Substitutions in a minibinder against a LuxR family regulatory protein

The target is a LuxR family regulatory protein from Fodinibius, or possibly one domain of it.

Target sequence: MDREQKSSNQPSEKYTQALLKLSSREGEVLKLIIEDKTTSEIANDLHLSVRTIENHRYRICKKLNLRGRGALKRWIENVKSSTS

Starting binder sequence: MTKEELRKYQLEEAKEGIALLRSIGLDDDADEIEREVKENEDDLEKLLDLMMRIFMKVVDVMDVLSEESMKKLDKLADSVQYADRQFQELKAQQ

The two are predicted to dock like this:
């Protein structure tokens, strides 16, 4: 569930709540996506196949109930604006 | 898992993935991928790439899938991951 923040400078509750729903590996992948790493870069950093990273991205989206093209990207932008 | 066992697994899972594409209206994609599967039945890496292509095509329309189709997508995600692992293990034995 997405909760609106009254202040854009506060730490994102959405990110904290997301980590509670994700596996440890999924959390690592999400962190790297937020750091603007590409799928190929994440695969290289974690020593996993690109296919595995795409699978983790799918599972992140499913667990966060993020459906549709660009939903994860918009979620991430919201998280980043809340923590900057 | 042997090469032949993995090949059979990939062919069966690709058939189910192609059926999923058709069930959600992606008939042109299903026809193209089915053609490529038939042309590459002996190429484990290409079959894995085709399974991955099916997966990504369905993910691309994830927001409009029924719950039944979402369950099939979950199964496909698991199948791709399993086939990828088995393929990598076979490669390591060469």
């Amino acid at each position: 569930m997405d909760r609106e923040q009254k202040s854009s400078n506060q730490p994102s509750e959405k990110y904290t709540q997301a980590l509670l729903k994700l596996s440890s590996r999924e959390g690592e992948v999400l962190k790297l996506i937020i750091e603007d790493k590409t799928t190929s870069e994440i695969a290289n950093d974690l020593h996993l196949s690109v296919r595995t990273i795409e699978n983790h991205r799918y599972r992140i989206c499913k667990k966060l109930n993020l459906r549709g093209r660009g939903a994860l990207k918009r979620w991430i932008e919201n998280v980043k604006s809340s923590t900057s | 898992m042997t090469k032949e066992e993995l090949r059979k697994y990939q062919l069966e899972e690709a058939k189910e993935g192609i059926a999923l594409l058709r069930s959600i209206g992606l008939d042109d994609d299903a026809d193209e991928i089915e053609r490529e599967v038939k042309e590459n039945e002996d190429d484990l890496e290409k079959l894995l790439d085709l399974m991955m292509r099916i997966f990504m095509k369905v993910v691309d329309v994830m927001d409009v899938l029924s719950e039944e189709s979402m369950k099939k997508l979950d199964k496909l995600a698991d199948s791709v991951q399993y086939a990828d692992r088995q393929f990598q293990e076979l490669k390591a034995q060469q």

Every structure here is computed, and every verdict on binding comes from scoring those modelled interfaces, with nothing measured.

1. What happens if the binder has glutamate in place of Leu48, glutamine in place of Asp63 and tryptophan in place of Asp84? Leu48 touches target Arg51, Asp63 lies against target Arg67 and Gly68, and Asp84 bonds to target Ser49 and Arg51. Prediction: The variant is inferior by the score, so the starting design remains the parent sequence, the one to beat. No reliable pose emerges, and the blame cannot be divided among the three substitutions.

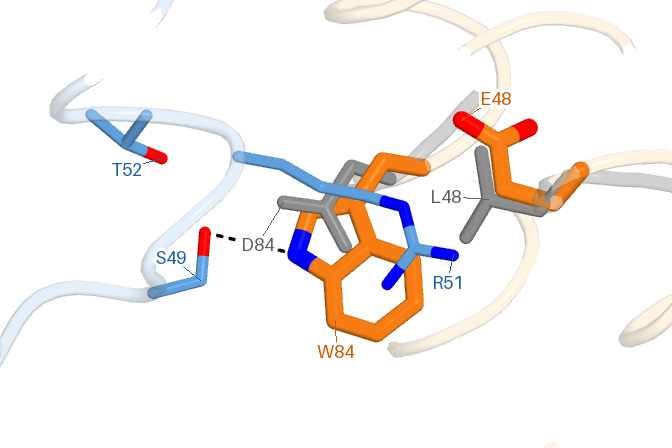
Tryptophan in place of Asp84 and glutamate in place of Leu48, with old side chains gray, new ones orange, and target Ser49, Arg51 and Thr52 blue. Here and below, any dashes link polar atoms that lie close in one sampled model; the description keeps to bonds found in a majority of the models.

2. What about tyrosine in place of Asp74, which reaches from the binder's fourth helix to make a hydrogen bond with target Tyr58 and a salt bridge with target Lys62? Prediction: This is expected to be very harmful, and the binder cannot be placed with confidence. Tyrosine lacks the charge to pair with lysine, and its ring may not fit.

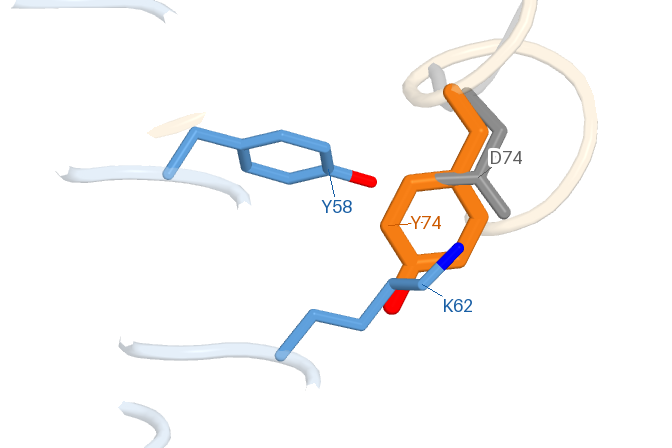
Tyrosine in place of Asp74, overlaid on the earlier pose beside target Tyr58 and Lys62.

3. How does the binder fare with tyrosine in place of Phe55, glutamine in place of Asp63 and asparagine in place of Gln81? Phe55 rests on target Tyr58, Asp63 meets target Arg67 and Gly68, and Gln81 hydrogen-bonds to target Arg59. Prediction: It is far inferior by the score. With no dependable pose, the contacts cannot show which substitution is responsible.

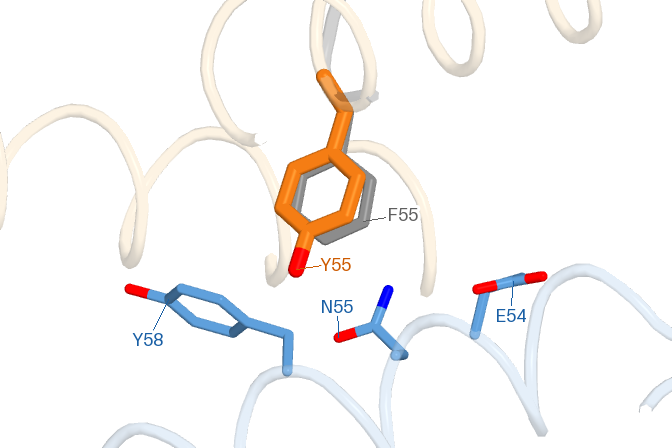
Tyrosine in place of Phe55, overlaid on the earlier pose near target Glu54, Asn55 and Tyr58.

4. Binder Asp84, on the fourth helix, hydrogen-bonds to target Ser49 and forms a salt bridge with target Arg51. What does glutamate in place of Asp84 do? Prediction: The result is superior by the score and becomes the parent sequence. Glu84 keeps the same partners, so its extra methylene group may simply let the carboxylate reach them more comfortably.

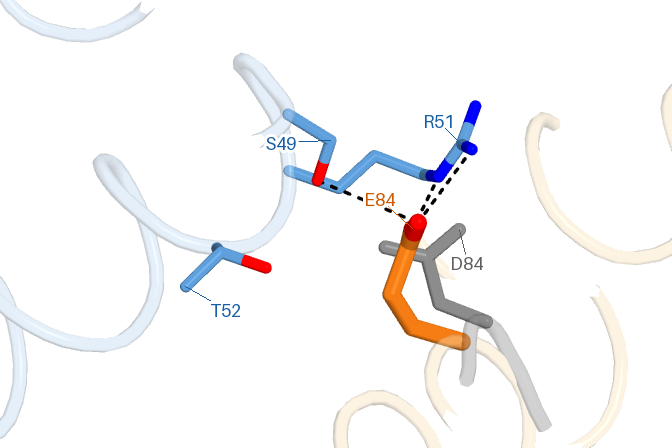
Glutamate in place of Asp84, with target Ser49, Arg51 and Thr52.

5. On the binder's third helix, Leu48 leans against target Arg51. What follows from aspartate in place of Leu48? Prediction: The step is predicted to be very harmful and leaves the pose uncertain. An acid near arginine might seem attractive, but leucine probably supplies useful nonpolar packing, and aspartate is a poorer helix former.

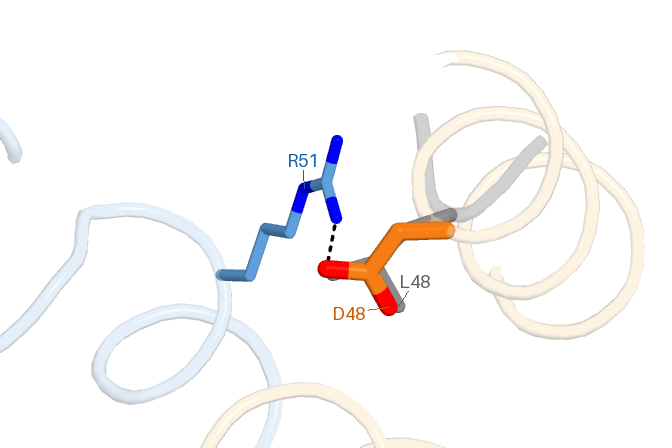
Aspartate in place of Leu48, beside target Arg51.

6. In the parent sequence, Gln81 touches target Asn55 and hydrogen-bonds to target Arg59. How does tyrosine in place of Gln81 compare? Prediction: It is computed to be harmless, scoring about the same, and is not carried forward. Tyr81 stays against Asn55 without bonding to Arg59, which suggests that the bond is dispensable or that ring packing compensates.

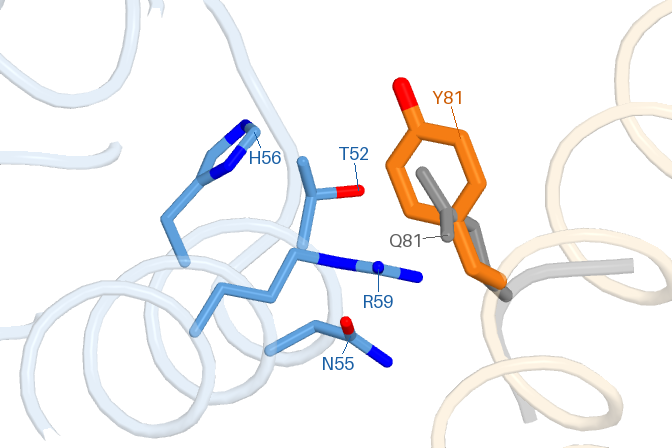
Tyrosine in place of Gln81, among target Thr52, Asn55, His56 and Arg59.

7. What comes of leucine in place of Ala77, a fourth-helix residue that sits against target Tyr58 and has a backbone hydrogen bond with target Asn55? Prediction: By the score, this variant is far inferior, and it has no trustworthy pose. The helix probably runs too close to the target here to admit a larger side chain.

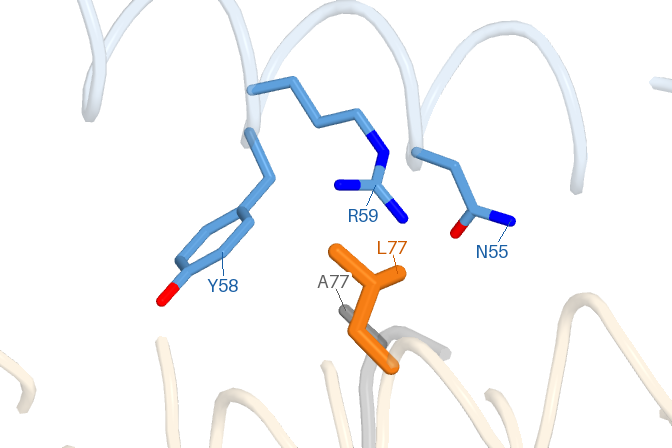
Leucine in place of Ala77, with target Asn55, Tyr58 and Arg59.

8. And lysine in place of Ala77, at that same contact with target Asn55 and Tyr58? Prediction: This too is expected to be very harmful, with the binder's placement unresolved. Repulsion from target Arg59 may contribute, but crowding would account for both lysine and leucine.

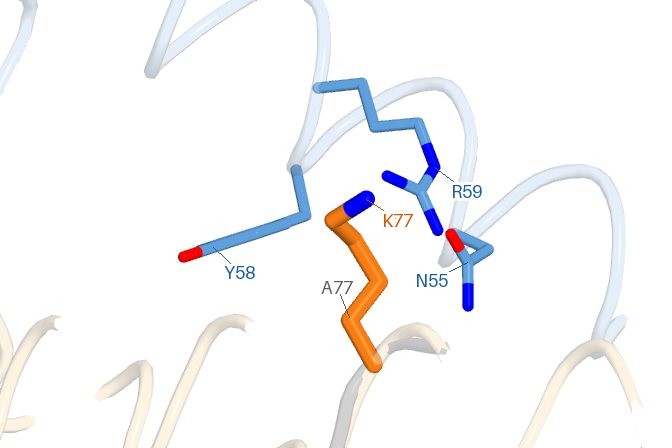
Lysine in place of Ala77, overlaid on the earlier pose near target Asn55, Tyr58 and Arg59.

9. Binder Glu84 engages target Ser49 and Arg51. What is the effect of glutamine in place of Glu84? Prediction: The design is far inferior by the score, and no convincing complex forms in the model. Glutamine has nearly the same shape as glutamate, so the missing negative charge is the likely cause.

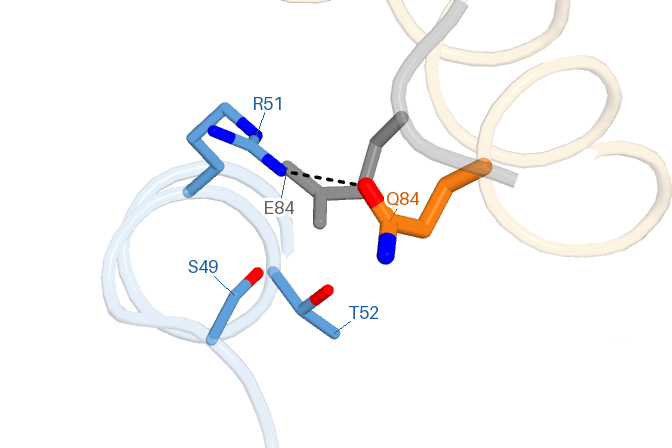
Glutamine in place of Glu84, with target Ser49, Arg51 and Thr52.

10. What if target Ser49 and Arg51, the partners of binder Glu84, meet asparagine in place of that glutamate? Prediction: The substitution is predicted to be very harmful. Asn84 hydrogen-bonds to both residues but makes no salt bridge, suggesting that hydrogen bonds alone are not enough here.

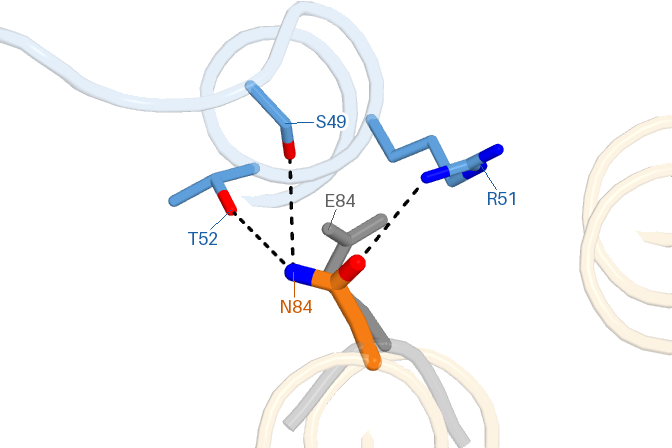
Asparagine in place of Glu84, with target Ser49, Arg51 and Thr52.

11. How do threonine in place of Leu65, leucine in place of Asp78 and lysine in place of Glu84 behave together? Leu65, in a binder loop, has a backbone hydrogen bond with target Arg67, while Asp78 and Glu84 form salt bridges with target Arg59 and Arg51, respectively. Prediction: The combination is far inferior by the score and yields no reliable pose. Removing two acids that pair with arginines is a plausible cause, though this step isolates neither.

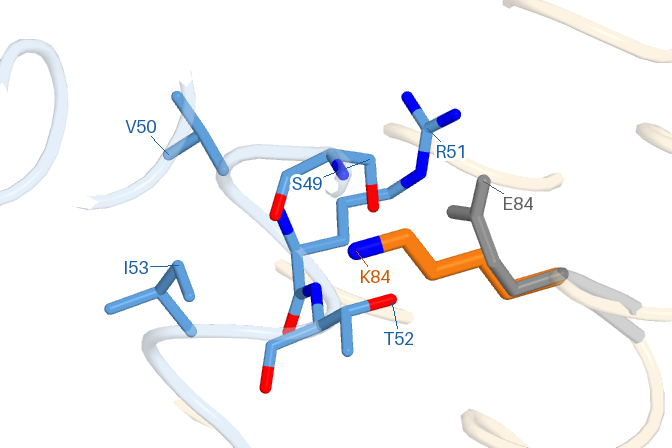
Lysine in place of Glu84, overlaid on the earlier pose near target Ser49, Arg51 and Thr52.

12. What about lysine in place of Met70, phenylalanine in place of Leu73 and lysine in place of Glu84? Along the fourth helix, Met70 touches target Lys62, Leu73 touches target Tyr58, and Glu84 pairs with target Arg51. Prediction: Together they are expected to be very harmful, and the pose is in doubt. Both new lysines would face positive charges and the ring might crowd Tyr58, but these effects cannot be separated here.

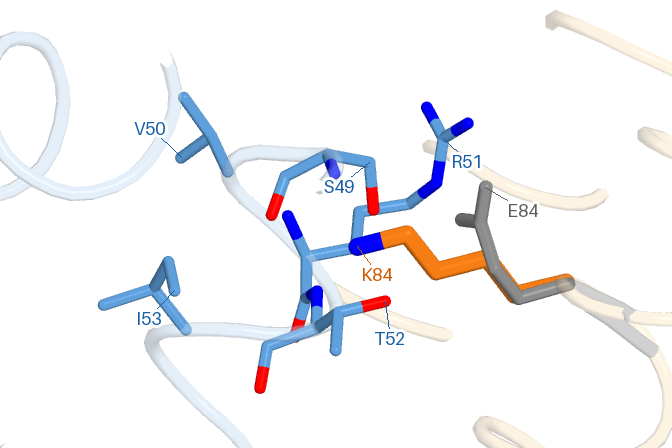
Lysine in place of Glu84, superimposed on the earlier pose along target Ser49 through Ile53.

13. What does arginine in place of Glu84 do on its own, where the acid meets target Ser49 and Arg51? Prediction: The score marks it far inferior, and the binder finds no settled position. A salt bridge gives way to probable repulsion between arginines, consistent with a need for negative charge at this site.

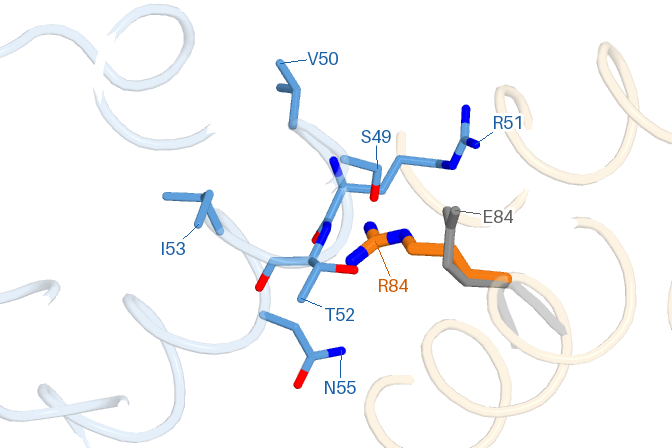
Arginine in place of Glu84, overlaid on the earlier pose near target Ser49, Arg51, Thr52 and Asn55.

14. What results from tyrosine in place of Glu45, serine in place of Asp74 and glutamate in place of Gln81? Glu45 only grazes target Arg51, Asp74 bonds to target Tyr58 and Lys62, and Gln81 contacts target Asn55 and Arg59. Prediction: This set is computed to be very harmful, leaving no credible pose. Losing Asp74 is a reasonable suspect given step 2, although the other substitutions may share the blame.

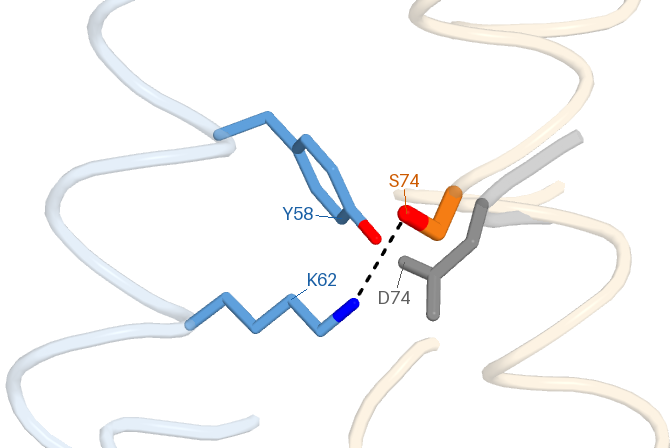
Serine in place of Asp74, with target Tyr58 and Lys62.

15. Binder Met70 lies against target Lys62. How does lysine in place of Met70 fare alone? Prediction: It is far inferior by the score even without its companions from step 12. The pose is unreliable, but repulsion between the two lysines is a likely explanation.

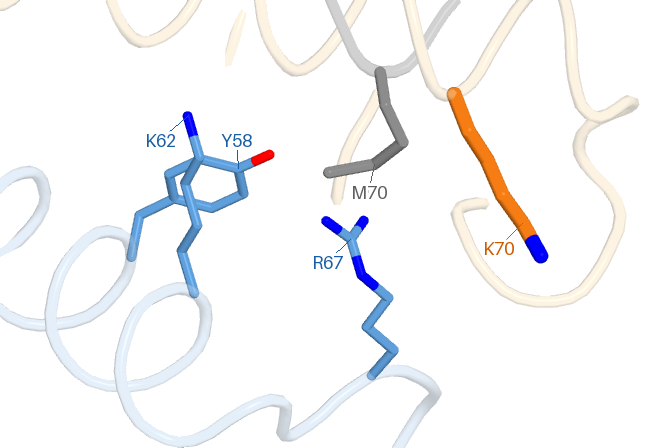
Lysine in place of Met70, with target Tyr58, Lys62 and Arg67.

16. What happens with isoleucine in place of Val61, alanine in place of Ser79 and tyrosine in place of Gln81? Val61, on the third helix, and Ser79, on the fourth, make no consistent contact with the target, whereas Gln81 meets target Asn55 and Arg59. Prediction: The trio is predicted to be helpful, and all three enter the parent sequence. Tyr81 lies against target Thr52, Asn55 and His56, and binder Asp60 gains a salt bridge with target Arg69. Tyrosine alone made little difference in step 6, so Ile61 or Ala79, though still without lasting target contacts, may help by steadying the helices.

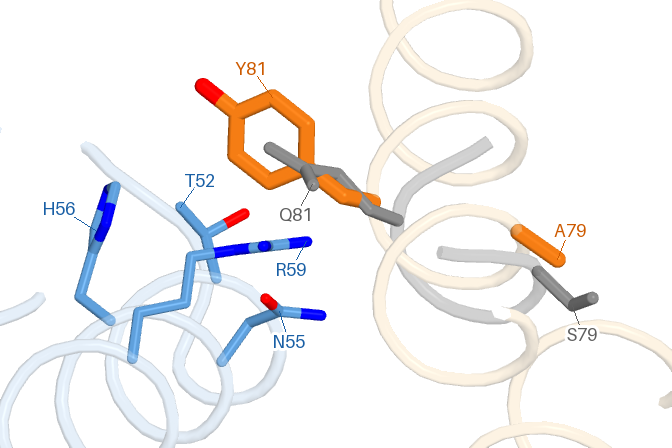
Tyrosine in place of Gln81 and alanine in place of Ser79, with target Thr52, Asn55, His56 and Arg59.

17. Binder Leu73 rests against target Tyr58. What does valine in place of Leu73 bring? Prediction: The variant is inferior by the score. Val73 still touches Tyr58, binder Met70 now touches it too, and binder Leu65 gains a backbone hydrogen bond with target Arg67. These contacts do not explain the decline, but valine's branching close to the backbone may suit the helix less well.

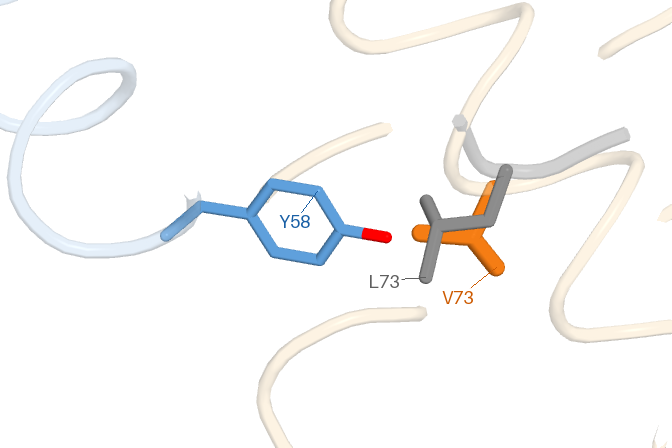
Valine in place of Leu73, beside target Tyr58.

18. And isoleucine in place of Leu73, at the same contact with target Tyr58? Prediction: This is also expected to be harmful, so leucine stays. Ile73 keeps the Tyr58 contact, while binder Met70 loses touch with target Lys62. Isoleucine matches leucine in size but branches like valine, which points to shape as the common problem.

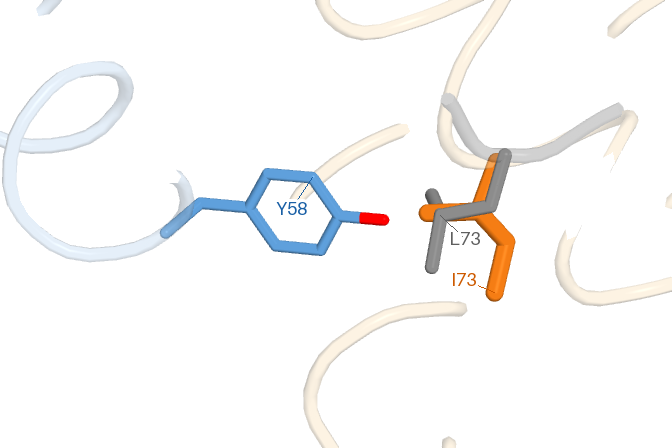
Isoleucine in place of Leu73, beside target Tyr58.

19. On the binder's third helix, Met52 lies across target Arg51 and Glu54. What follows from asparagine in place of Met52? Prediction: The design is superior by the score, and the substitution is kept. Asn52 retains the Arg51 contact and hydrogen-bonds to Glu54, so a small amide probably suits this charged patch better than methionine. Binder Met70 again parts from target Lys62, suggesting that this contact is not essential.

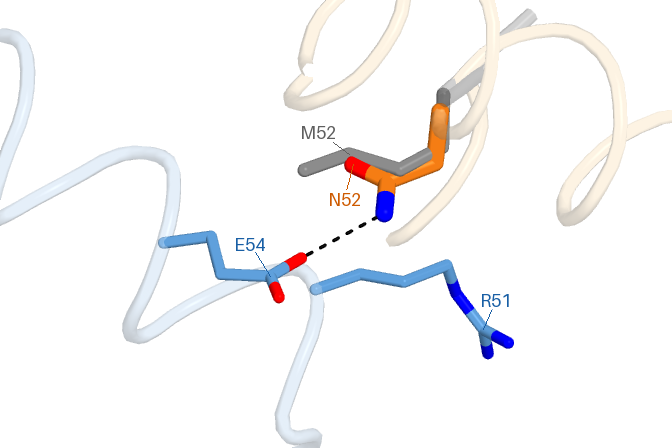
Asparagine in place of Met52, with target Arg51 and Glu54.

The best design overall comes from step 19: MTKEELRKYQLEEAKEGIALLRSIGLDDDADEIEREVKENEDDLEKLLDLMNRIFMKVVDIMDVLSEESMKKLDKLADAVYYAERQFQELKAQQ

It carries Asn52, Ile61, Ala79, Tyr81 and Glu84. By the score it is far superior to the starting design, and its interface is predicted with confidence.

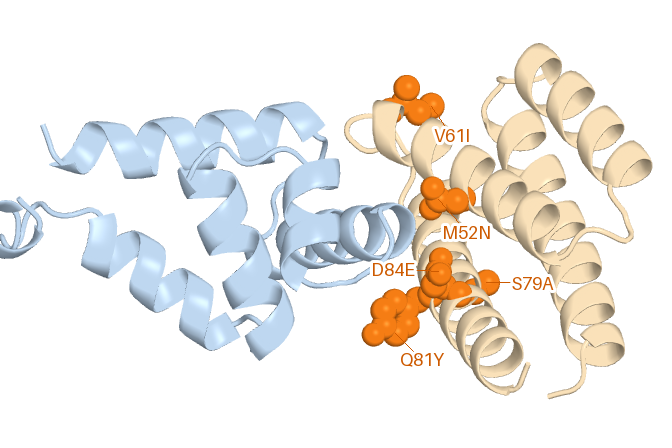
The whole final complex, with the target pale blue, the binder pale orange and the side chains that differ from the start as orange spheres.

What, then, does this target want from a binder? The predictions favor acids facing its basic residues: binder Asp49 and Glu84 at target Arg51, Asp74 at target Lys62, and Asp78 at target Arg59. The evidence is clearest at position 84, where glutamate outscores aspartate and neutral amides fall far behind. Around target Tyr58, the models place a nonpolar cluster of binder Phe55, Val59, Met62, Leu73 and Ala77, with leucine preferred at 73 and little apparent room at 77. They also favor leucine at binder position 48 and a hydrogen-bond donor such as asparagine at 52, facing target Glu54. Binder Tyr81 shows a predicted gain only in the company of Ile61 and Ala79.

On the binder, the predictions argue against positive charge at 70 or 84, larger side chains at 77, valine or isoleucine at 73, aspartate at 48, and giving up the acid at 74 or 84.